The target was a bacterial SWIM-type domain-containing protein, or possibly one domain of it. Its site comprised two short helical stretches and the loops beside them, and the binder was an antibody Fv.

Target sequence: MQSSLIGKVQKAKQYAQEPERVRFESFSIAFSGENGDHAVTYDHGKWNCSCHFFAGWEICCHTMAVERLLGVMVSDKQSYPELLSHAEAAVAAGA

Starting design: VH: EVTLKESGPALVKPTQTLTLTCTFSGFSLDEKINNGGWIRQPPGKALEWLANIYRLDVKDYNPSLKNRLTISKDTSKNQVVLTMTNMDPVDTATYYCARLYGDLPDVWGQGTMVTVSS VL: DIQMTQSPSSLSASVGDRVTITCLASEDIDGFLAWYQQKPGKAPKLLIYAASILESGVPSRFSGSGSGTDYTLTISSLQPEDFATYYCQQYDDPPYTFGGGTKVEIK

In silico complex, binder last:
């Protein structure tokens, strides 16, 4: 009985170190941005954000940041417009 | 091949409401990041942004004209419609519709000249 | 509102000249700047977006540069078909404002 509970706690510690076991299907989060608070949602590969930039580009710094924070736990990565792909390449080059 | 065509009246009397329609060909308003917008140009003057309508059904208006403008779309007809109330002679301009890549007007219609006169 | 100050308002040049047009934004626009060419009676045509990226089909003699608030359009060797009015536009934050234009004329 007591060894069963200890085993569950030990397994939880093990699982917490293995993010590849987790795949988000959907979520809704509040994001505190520099220009106000935004609602970020994800539903089976479909991203949304309440910010104005997302309305036009269907991607924004908030959804990009959440994708990076969650890493492998989000399997459906966002598509980058050509304009953002150029900016991302410039940042990666250490500018 | 992307083309845009404006349609509407060439002459409007002061106080009347202007309705302009833009018909898009070569792409769908249902395609990601493809949005619609309106820009005008008074004779011999600079370009002025009027309104955007986004694929996700968000609308954005020039605040100097916000109470006079209404933008809508009919995705089944691949059309965007601009309505502007209480027309005045200072509103005489060429009115352009545009396809937006995000917020960027990358393809423009040929424009339609609207004259506001008694 | 982000104001776009374009200079010069007009210039005269000969075929083969190097032409430089500047555009100043009243606030940082993060490179969300476009350049358009407009000929009389025609709609504007996109030349450059994201400050420096050439639109497909635009000749390589056109180039854009700048960041933050200061942006430049350069035509390295002016051709007869380049005599037109040029506009900058910011597309960072509404209202999406245009510069006043630069008329490039035959000398």
């Amino acid at each position: 009985m007591q060894s069963s509970l200890i085993g569950k706690v030990q397994k939880a510690k093990q699982y917490a170190q293995e993010p590849e076991r987790v795949r988000f299907e959907s979520f809704s989060i509040a994001f505190s941005g520099e220009n106000g608070d935004h609602a970020v949602t994800y539903d089976h590969g479909k991203w949304n954000c309440s910010c104005h930039f997302f309305a036009g580009w269907e991607i924004c710094c908030h959804t990009m940041a959440v994708e990076r924070l969650l890493g492998v736990m989000v399997s459906d990565k966002q598509s980058y417009p050509e304009l953002l792909s150029h900016a991302e390449a410039a940042v990666a080059a250490g500018a | 091949e992307v083309t845009l065509k404006e349609s509407g009246p060439a002459l409007v009397k002061p106080t009347q409401t202007l309705t302009l329609t833009c018909t898009f060909s070569g792409f769908s308003l249902d395609e990601k990041i493809n949005n619609g917008g309106w820009i005008r140009q008074p004779p011999g003057k600079a370009l002025e942004w009027l309104a955007n309508i986004y694929r996700l059904d968000v609308k954005d208006y020039n605040p100097s004209l916000k109470n006079r403008l209404t933008i809508s779309k009919d995705t089944s007809k691949n059309q965007v419609v601009l309505t502007m109330t209480n027309m005045d002679p200072v509103d005489t301009a060429t009115y352009y519709c545009a396809r937006l890549y995000g917020d960027l007007p990358d393809v423009w219609g040929q424009g339609t000249m609207v004259t506001v006169s008694s | 509102d982000i104001q776009m100050t374009q200079s010069p308002s007009s210039l005269s040049a000969s075929v083969g000249d190097r032409v430089t047009i500047t555009c100043l934004a009243s606030e940082d626009i993060d490179g969300f700047l476009a350049w358009y060419q407009q000929k009389p009676g025609k709609a504007p045509k996109l030349l450059i977006y994201a400050a420096s990226i050439l639109e497909s089909g635009v000749p390589s003699r056109f180039s854009g540069s700048g960041s933050g608030t200061d942006y430049t359009l350069t035509i390295s060797s002016l051709q007869p078909e380049d005599f037109a009015t040029y506009y900058c536009q910011q597309y960072d934050d509404p209202p999406y404002t245009f510069g006043g234009g630069t008329k490039v004329e035959i000398k």

On the target, the aromatic-rich stretch H52–W57 led into loop residue E58, while P81 preceded the second helix. Numbering was sequential along each chain, without an antibody scheme. All structures and binding outcomes were computed, not measured. Each mutant was built on and compared with the incumbent, the best design so far.

## Mutant 1

Heavy-chain I33V shortened a CDR-H1 residue that lay against target W57, E58 and P81. Predicted binding after the edit was about the same, and the starting design stayed. Valine lost the packing against E58 but kept a backbone hydrogen bond to it and both other contacts, suggesting that the extra methyl group was dispensable.

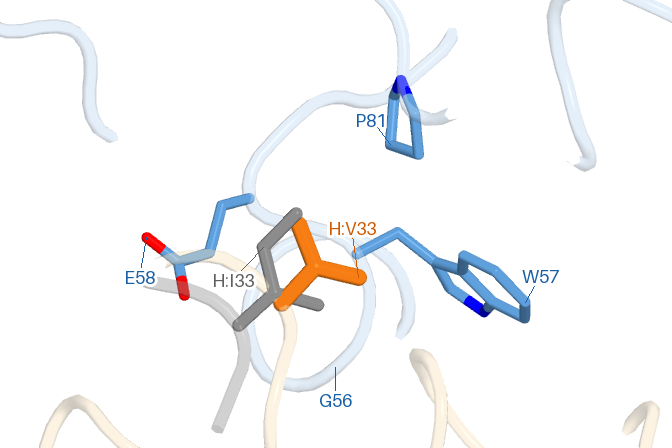
Heavy-chain I33V, with the old side chain gray, the new one orange and target G56, W57, E58 and P81 blue. In every panel, a dashed line is a polar contact in that particular model; the description keeps to bonds found in a majority of the models.

## Mutant 2

Light-chain G31I added a side chain at a CDR-L1 position without stable target contact. With this edit, affinity was expected to stay put, and it was not kept. Isoleucine likewise found no lasting partner.

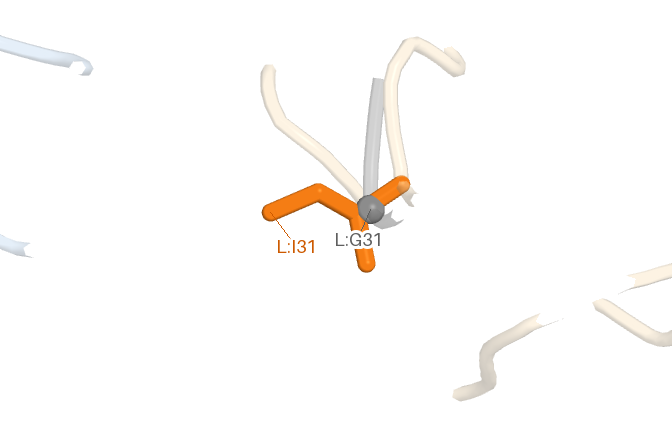
Light-chain G31I, with no target residue near enough to draw.

## Mutant 3

Light-chain I53F placed a ring where CDR-L2 rested on target H86. The edit made the modelled antibody bind no differently and was set aside. Phenylalanine also met H86, which apparently accepted either hydrophobic side chain.

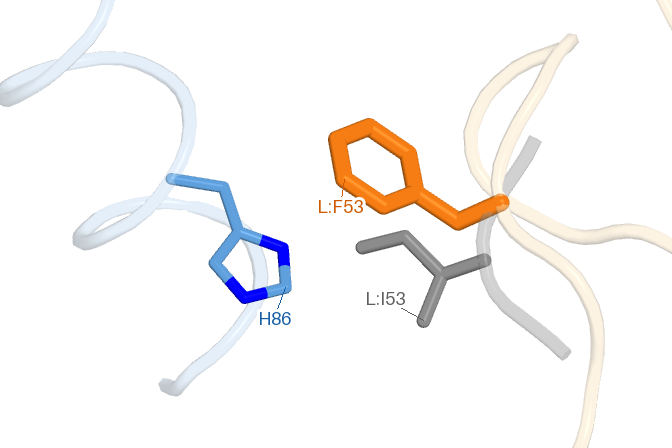
Light-chain I53F beside target H86.

## Mutant 4

Heavy-chain Y54L, G102M and D103Q accompanied light-chain F32K. Heavy-chain Y54 had covered target A55 and G56, G102 had grazed target G56 and W57, and D103 had hydrogen-bonded to that tryptophan. Light-chain F32 had contacted target F53 and L83. The mutant behaved as a weaker binder in prediction. No reliable pose emerged, so contacts could not explain the loss.

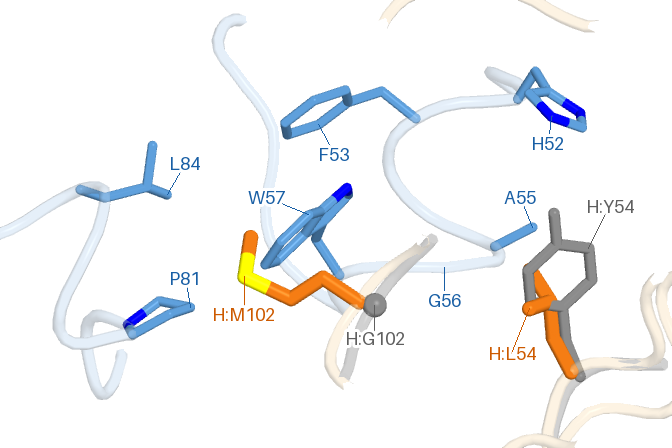
Heavy-chain Y54L and G102M, overlaid on the earlier pose near target A55, G56 and W57.

## Mutant 5

Heavy-chain I33Y, L56Q and G102F came with light-chain G31F. The isoleucine had touched target W57, E58 and P81, and the leucine target F54 and E58, whereas the glycines offered little contact. Computed binding after these edits was weaker. The added rings may have crowded the interface, but the pose was too uncertain to tell.

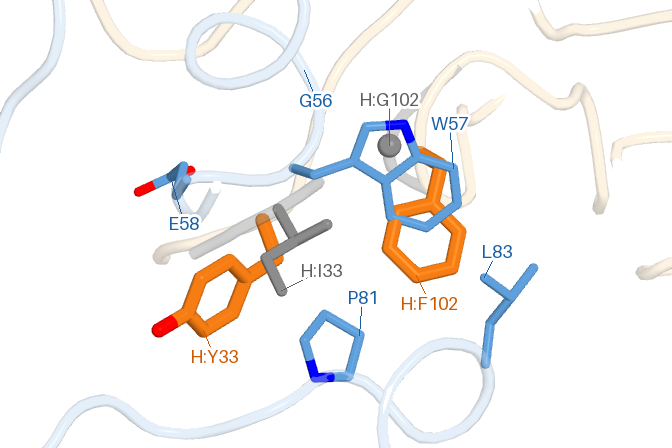
Heavy-chain I33Y and G102F, overlaid on the earlier pose near target W57, E58 and P81.

## Mutant 6

Heavy-chain N35H and Y54N altered two neighbours of target G56: the asparagine had hydrogen-bonded to its backbone, and the tyrosine had covered it and A55. With both edits, affinity was expected to decrease. The antibody could not be placed reliably, and neither edit could be blamed alone.

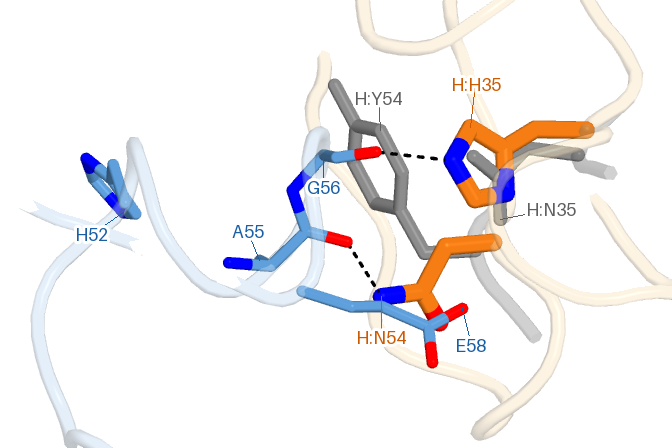
Heavy-chain Y54N and N35H near target H52, A55, G56 and E58.

## Mutant 7

Heavy-chain Y101N joined light-chain Y49F, I53V and P94S. Heavy-chain Y101 had engaged target W57, P81 and the E82 backbone, while the light-chain residues had met target L83, H86 and H52, respectively. The edits were predicted to make the antibody bind worse. Lost nonpolar packing was a plausible cause, though no dependable pose supported it.

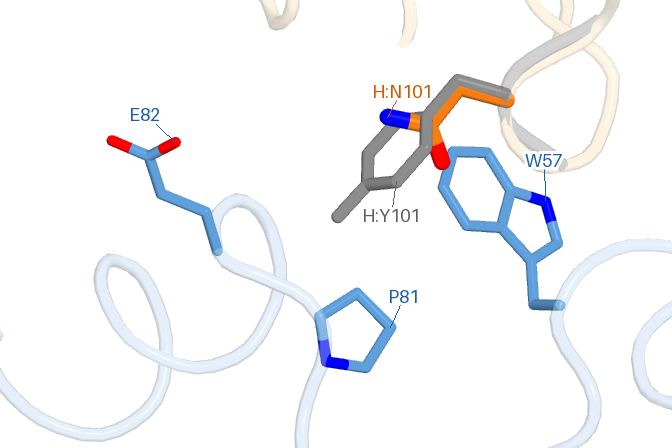
Heavy-chain Y101N, overlaid on the earlier pose near target W57, P81 and E82.

## Mutant 8

Heavy-chain K32R and I33V changed adjacent residues that both touched target E58, the isoleucine also reaching W57 and P81. The mutant behaved as an improved binder in prediction and became the incumbent. Arginine hydrogen-bonded to the backbones of target E58 and S79 and to the S79 side chain, while valine preserved the isoleucine's contacts. Since I33V alone had been neutral, the gain probably depended on arginine, whose guanidinium group can bridge several acceptors.

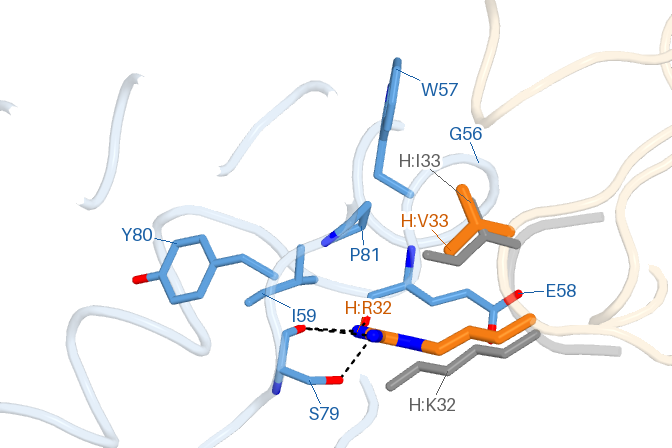
Heavy-chain K32R and I33V near target W57, E58, S79 and P81.

## Mutant 9

Heavy-chain D103F replaced the CDR-H3 aspartate that hydrogen-bonded to target W57. Predicted binding after the edit was far stronger, and it was carried forward. Phenylalanine nestled against target H52, F53, G56 and W57. This largely aromatic patch probably suited a ring better than a carboxylate, which is costly to bury.

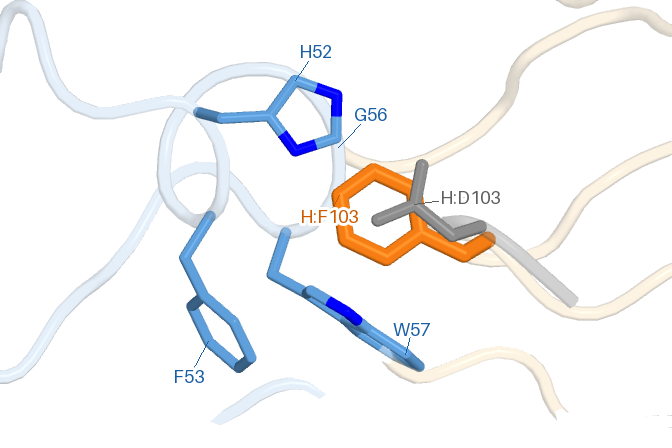
Heavy-chain D103F among target H52, F53, G56 and W57.

## Mutant 10

Heavy-chain Y54T removed the CDR-H2 ring covering target A55 and G56. With this edit, affinity was expected to hold roughly steady, so tyrosine stayed. Threonine touched A55 and hydrogen-bonded to its backbone, perhaps offsetting the lost G56 contact and the separation of heavy-chain F103 from target F53.

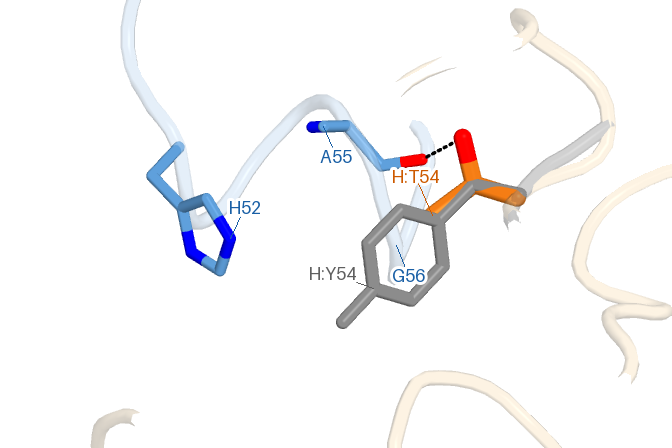
Heavy-chain Y54T beside target H52, A55 and G56.

## Mutant 11

Heavy-chain V33G and F103L trimmed the valine against target W57, E58 and P81 and the ring in the aromatic patch. The edits made the modelled antibody bind worse. The pose shifted, with glycine merely brushing target G56 and W57 and leucine retaining only H52 and F53. Poorer coverage of W57 from either position could have contributed.

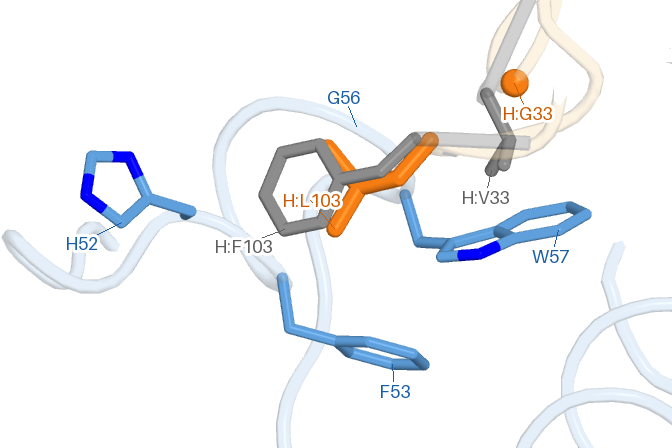
Heavy-chain F103L and V33G near target H52, F53, G56 and W57, with the old binder overlaid on the new pose.

## Mutant 12

Heavy-chain Y101Q and F103Q accompanied light-chain D30Y and Y96F. Heavy-chain Y101 had engaged target P81, L83 and the E82 backbone, and F103 the aromatic patch. Of the light-chain pair, only Y96 had grazed the target, at H52. The mutant behaved as a compromised binder in prediction. Heavy-chain Q101 kept only target L83, while Q103 met target W57 and hydrogen-bonded to the H52 backbone. These contacts seemingly could not replace the rings, although no edit was isolated.

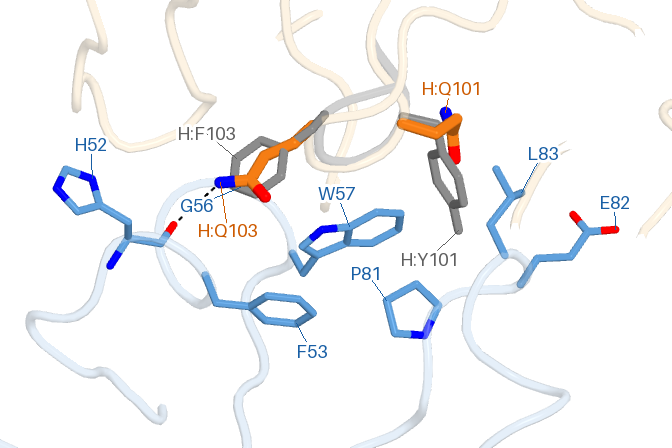
Heavy-chain F103Q and Y101Q near target H52, W57, P81 and L83.

## Mutant 13

Heavy-chain Y101L and G102F changed the tyrosine spanning target P81–L83 and the glycine skimming target G56 and W57. Computed binding after these edits was far weaker. Phenylalanine reached target G56, W57 and E82, but the pose shifted, leucine had no stable contact, and heavy-chain R32 lost its bonds to target S79. The added bulk may have displaced the antibody just as the tyrosine anchor was removed.

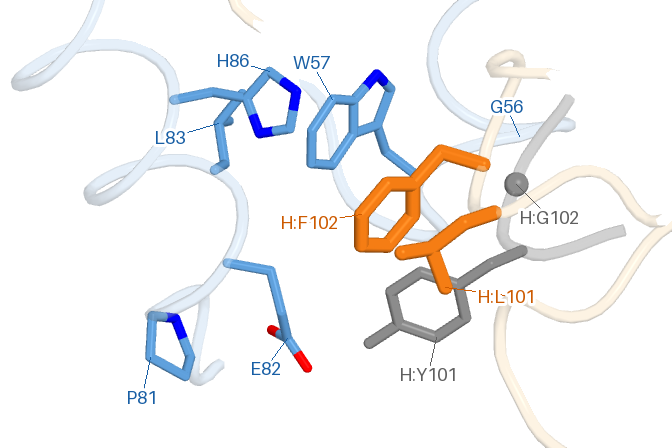
Heavy-chain G102F and Y101L near target G56, W57, P81 and E82.

## Mutant 14

Heavy-chain Y101L and F103I put aliphatic side chains in place of the rings facing target P81–L83 and the aromatic patch. With this pair, affinity was expected to fall. Leucine retained only target L83 and isoleucine only target W57, suggesting that the smaller side chains covered too little surface. Their separate effects were unresolved.

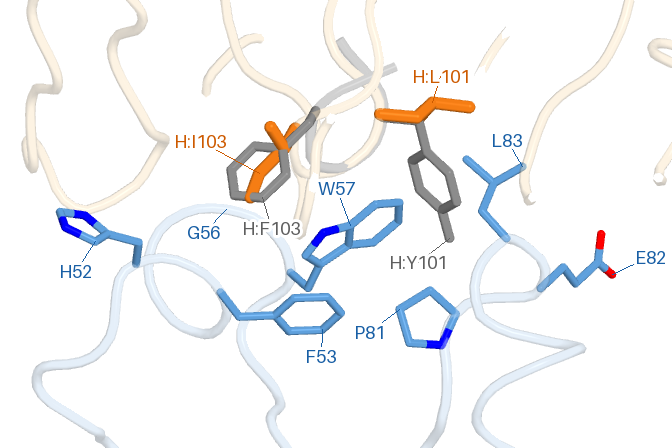
Heavy-chain F103I and Y101L near target F53, W57, P81 and L83.

## Mutant 15

Heavy-chain D60L replaced a CDR-H2 aspartate that touched and hydrogen-bonded to target H52. The edit was predicted to make the antibody bind worse. Leucine still touched the histidine, which gained a hydrogen bond with light-chain Y96, but this apparently did not compensate for losing the carboxylate.

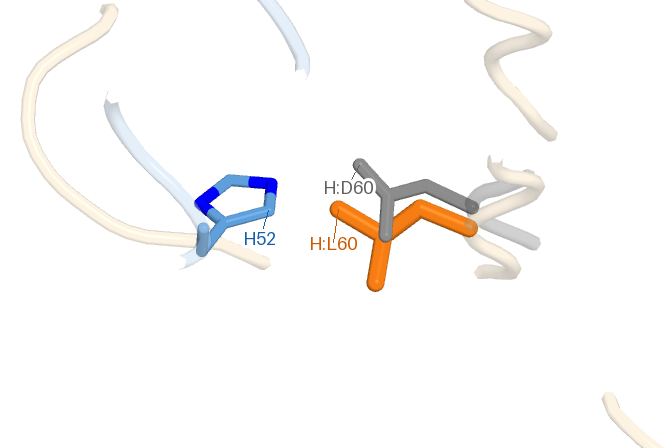
Heavy-chain D60L beside target H52.

## Mutant 16

Heavy-chain Y54I and G102M altered the tyrosine over target A55 and G56 and the glycine close to target G56 and W57. The mutant behaved as a severely compromised binder in prediction and had no trustworthy pose. Because threonine had been tolerated at position 54, crowding by methionine seemed the likelier cause, though isoleucine could not be excluded.

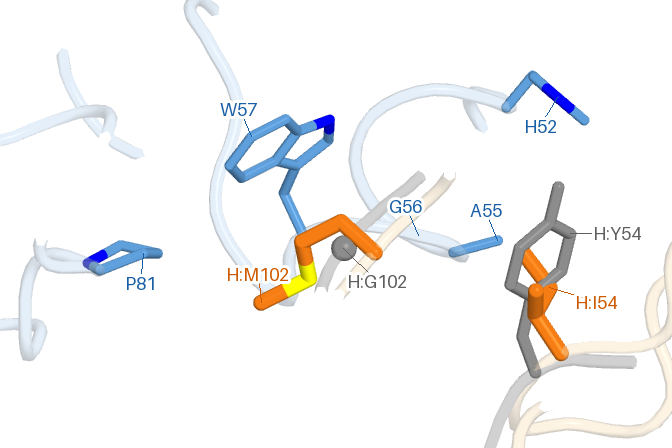
Heavy-chain G102M and Y54I near target A55, G56, W57 and P81.

## Mutant 17

Heavy-chain F103S removed the ring lying against target H52, F53, G56 and W57. Modelled binding after the edit was weaker. Serine only hydrogen-bonded to W57, as the original aspartate had, reinforcing the inference that broad packing mattered more here than a polar bond.

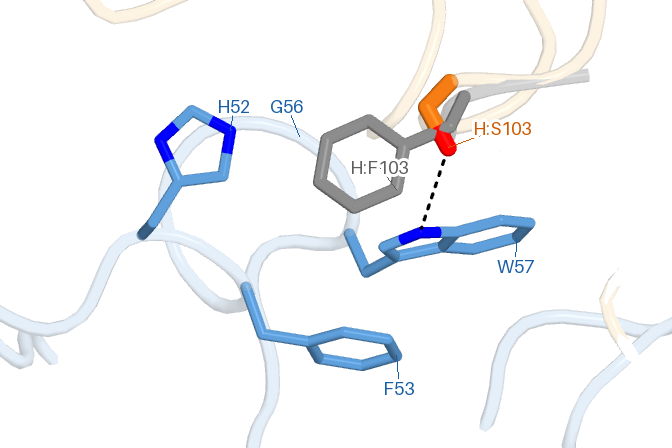
Heavy-chain F103S among target H52, F53, G56 and W57.

## Mutant 18

Heavy-chain N34I and N35H joined light-chain G31I and Y96F. Heavy-chain N35 had hydrogen-bonded to the target G56 backbone and light-chain Y96 had grazed target H52, while the others lacked stable contacts. With these edits, affinity was expected to increase, and all were kept. Histidine preserved the G56 bond and added packing there, light-chain I31 brushed target A87, and the unedited light-chain F32 gained target W57. Heavy-chain I34 and light-chain F96 added no contact. A closer fit around target G56 and W57 may have helped, but no single edit could be credited.

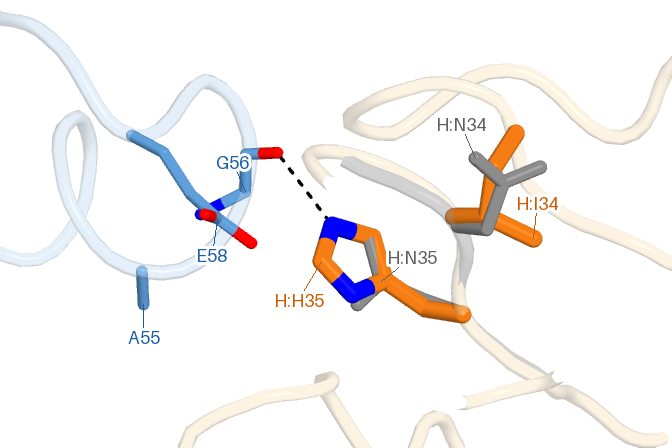
Heavy-chain N35H and N34I near target A55, G56 and E58.

## The resulting design

The best design carried heavy-chain K32R, I33V, N34I, N35H and D103F with light-chain G31I and Y96F. It was predicted to bind far better than the start, with moderate confidence in the modelled interface.

Final design: VH: EVTLKESGPALVKPTQTLTLTCTFSGFSLDERVIHGGWIRQPPGKALEWLANIYRLDVKDYNPSLKNRLTISKDTSKNQVVLTMTNMDPVDTATYYCARLYGFLPDVWGQGTMVTVSS VL: DIQMTQSPSSLSASVGDRVTITCLASEDIDIFLAWYQQKPGKAPKLLIYAASILESGVPSRFSGSGSGTDYTLTISSLQPEDFATYYCQQYDDPPFTFGGGTKVEIK

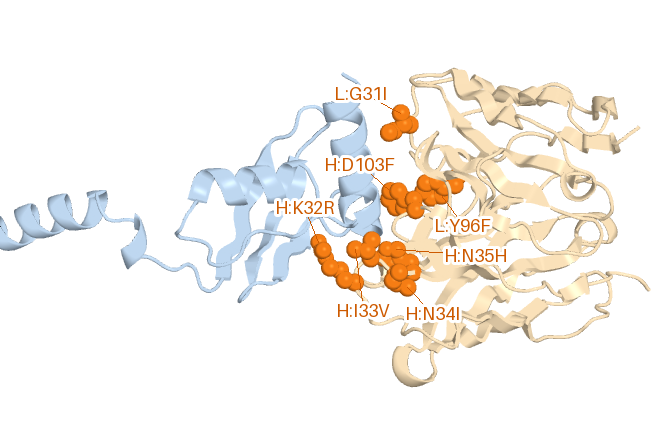
The final complex, with the target pale blue, the binder pale orange and side chains differing from the start as orange spheres.

Overall, the predictions favored an interface carried mainly by the heavy chain. The clearest preferences were phenylalanine at heavy-chain 103, against target H52, F53, G56 and W57, and aspartate over leucine at heavy-chain 60, facing target H52. Combined edits also supported heavy-chain R32 bridging target E58 and S79, heavy-chain Y101 along target P81–L83 and, tentatively, heavy-chain H35 bonding to target G56. Valine or isoleucine suited heavy-chain 33. The salt bridge from heavy-chain R55 to target E58 persisted but went untested, and light-chain F32 supplied further aromatic packing.

Threonine at heavy-chain 54 and phenylalanine at light-chain 53 were tolerated without predicted gain. Within the heavy chain, the predictions disfavored small polar residues at 103 and, on the evidence of combined edits only, aliphatic residues or glutamine there, loss of the ring at 101, and bulky replacements for G102.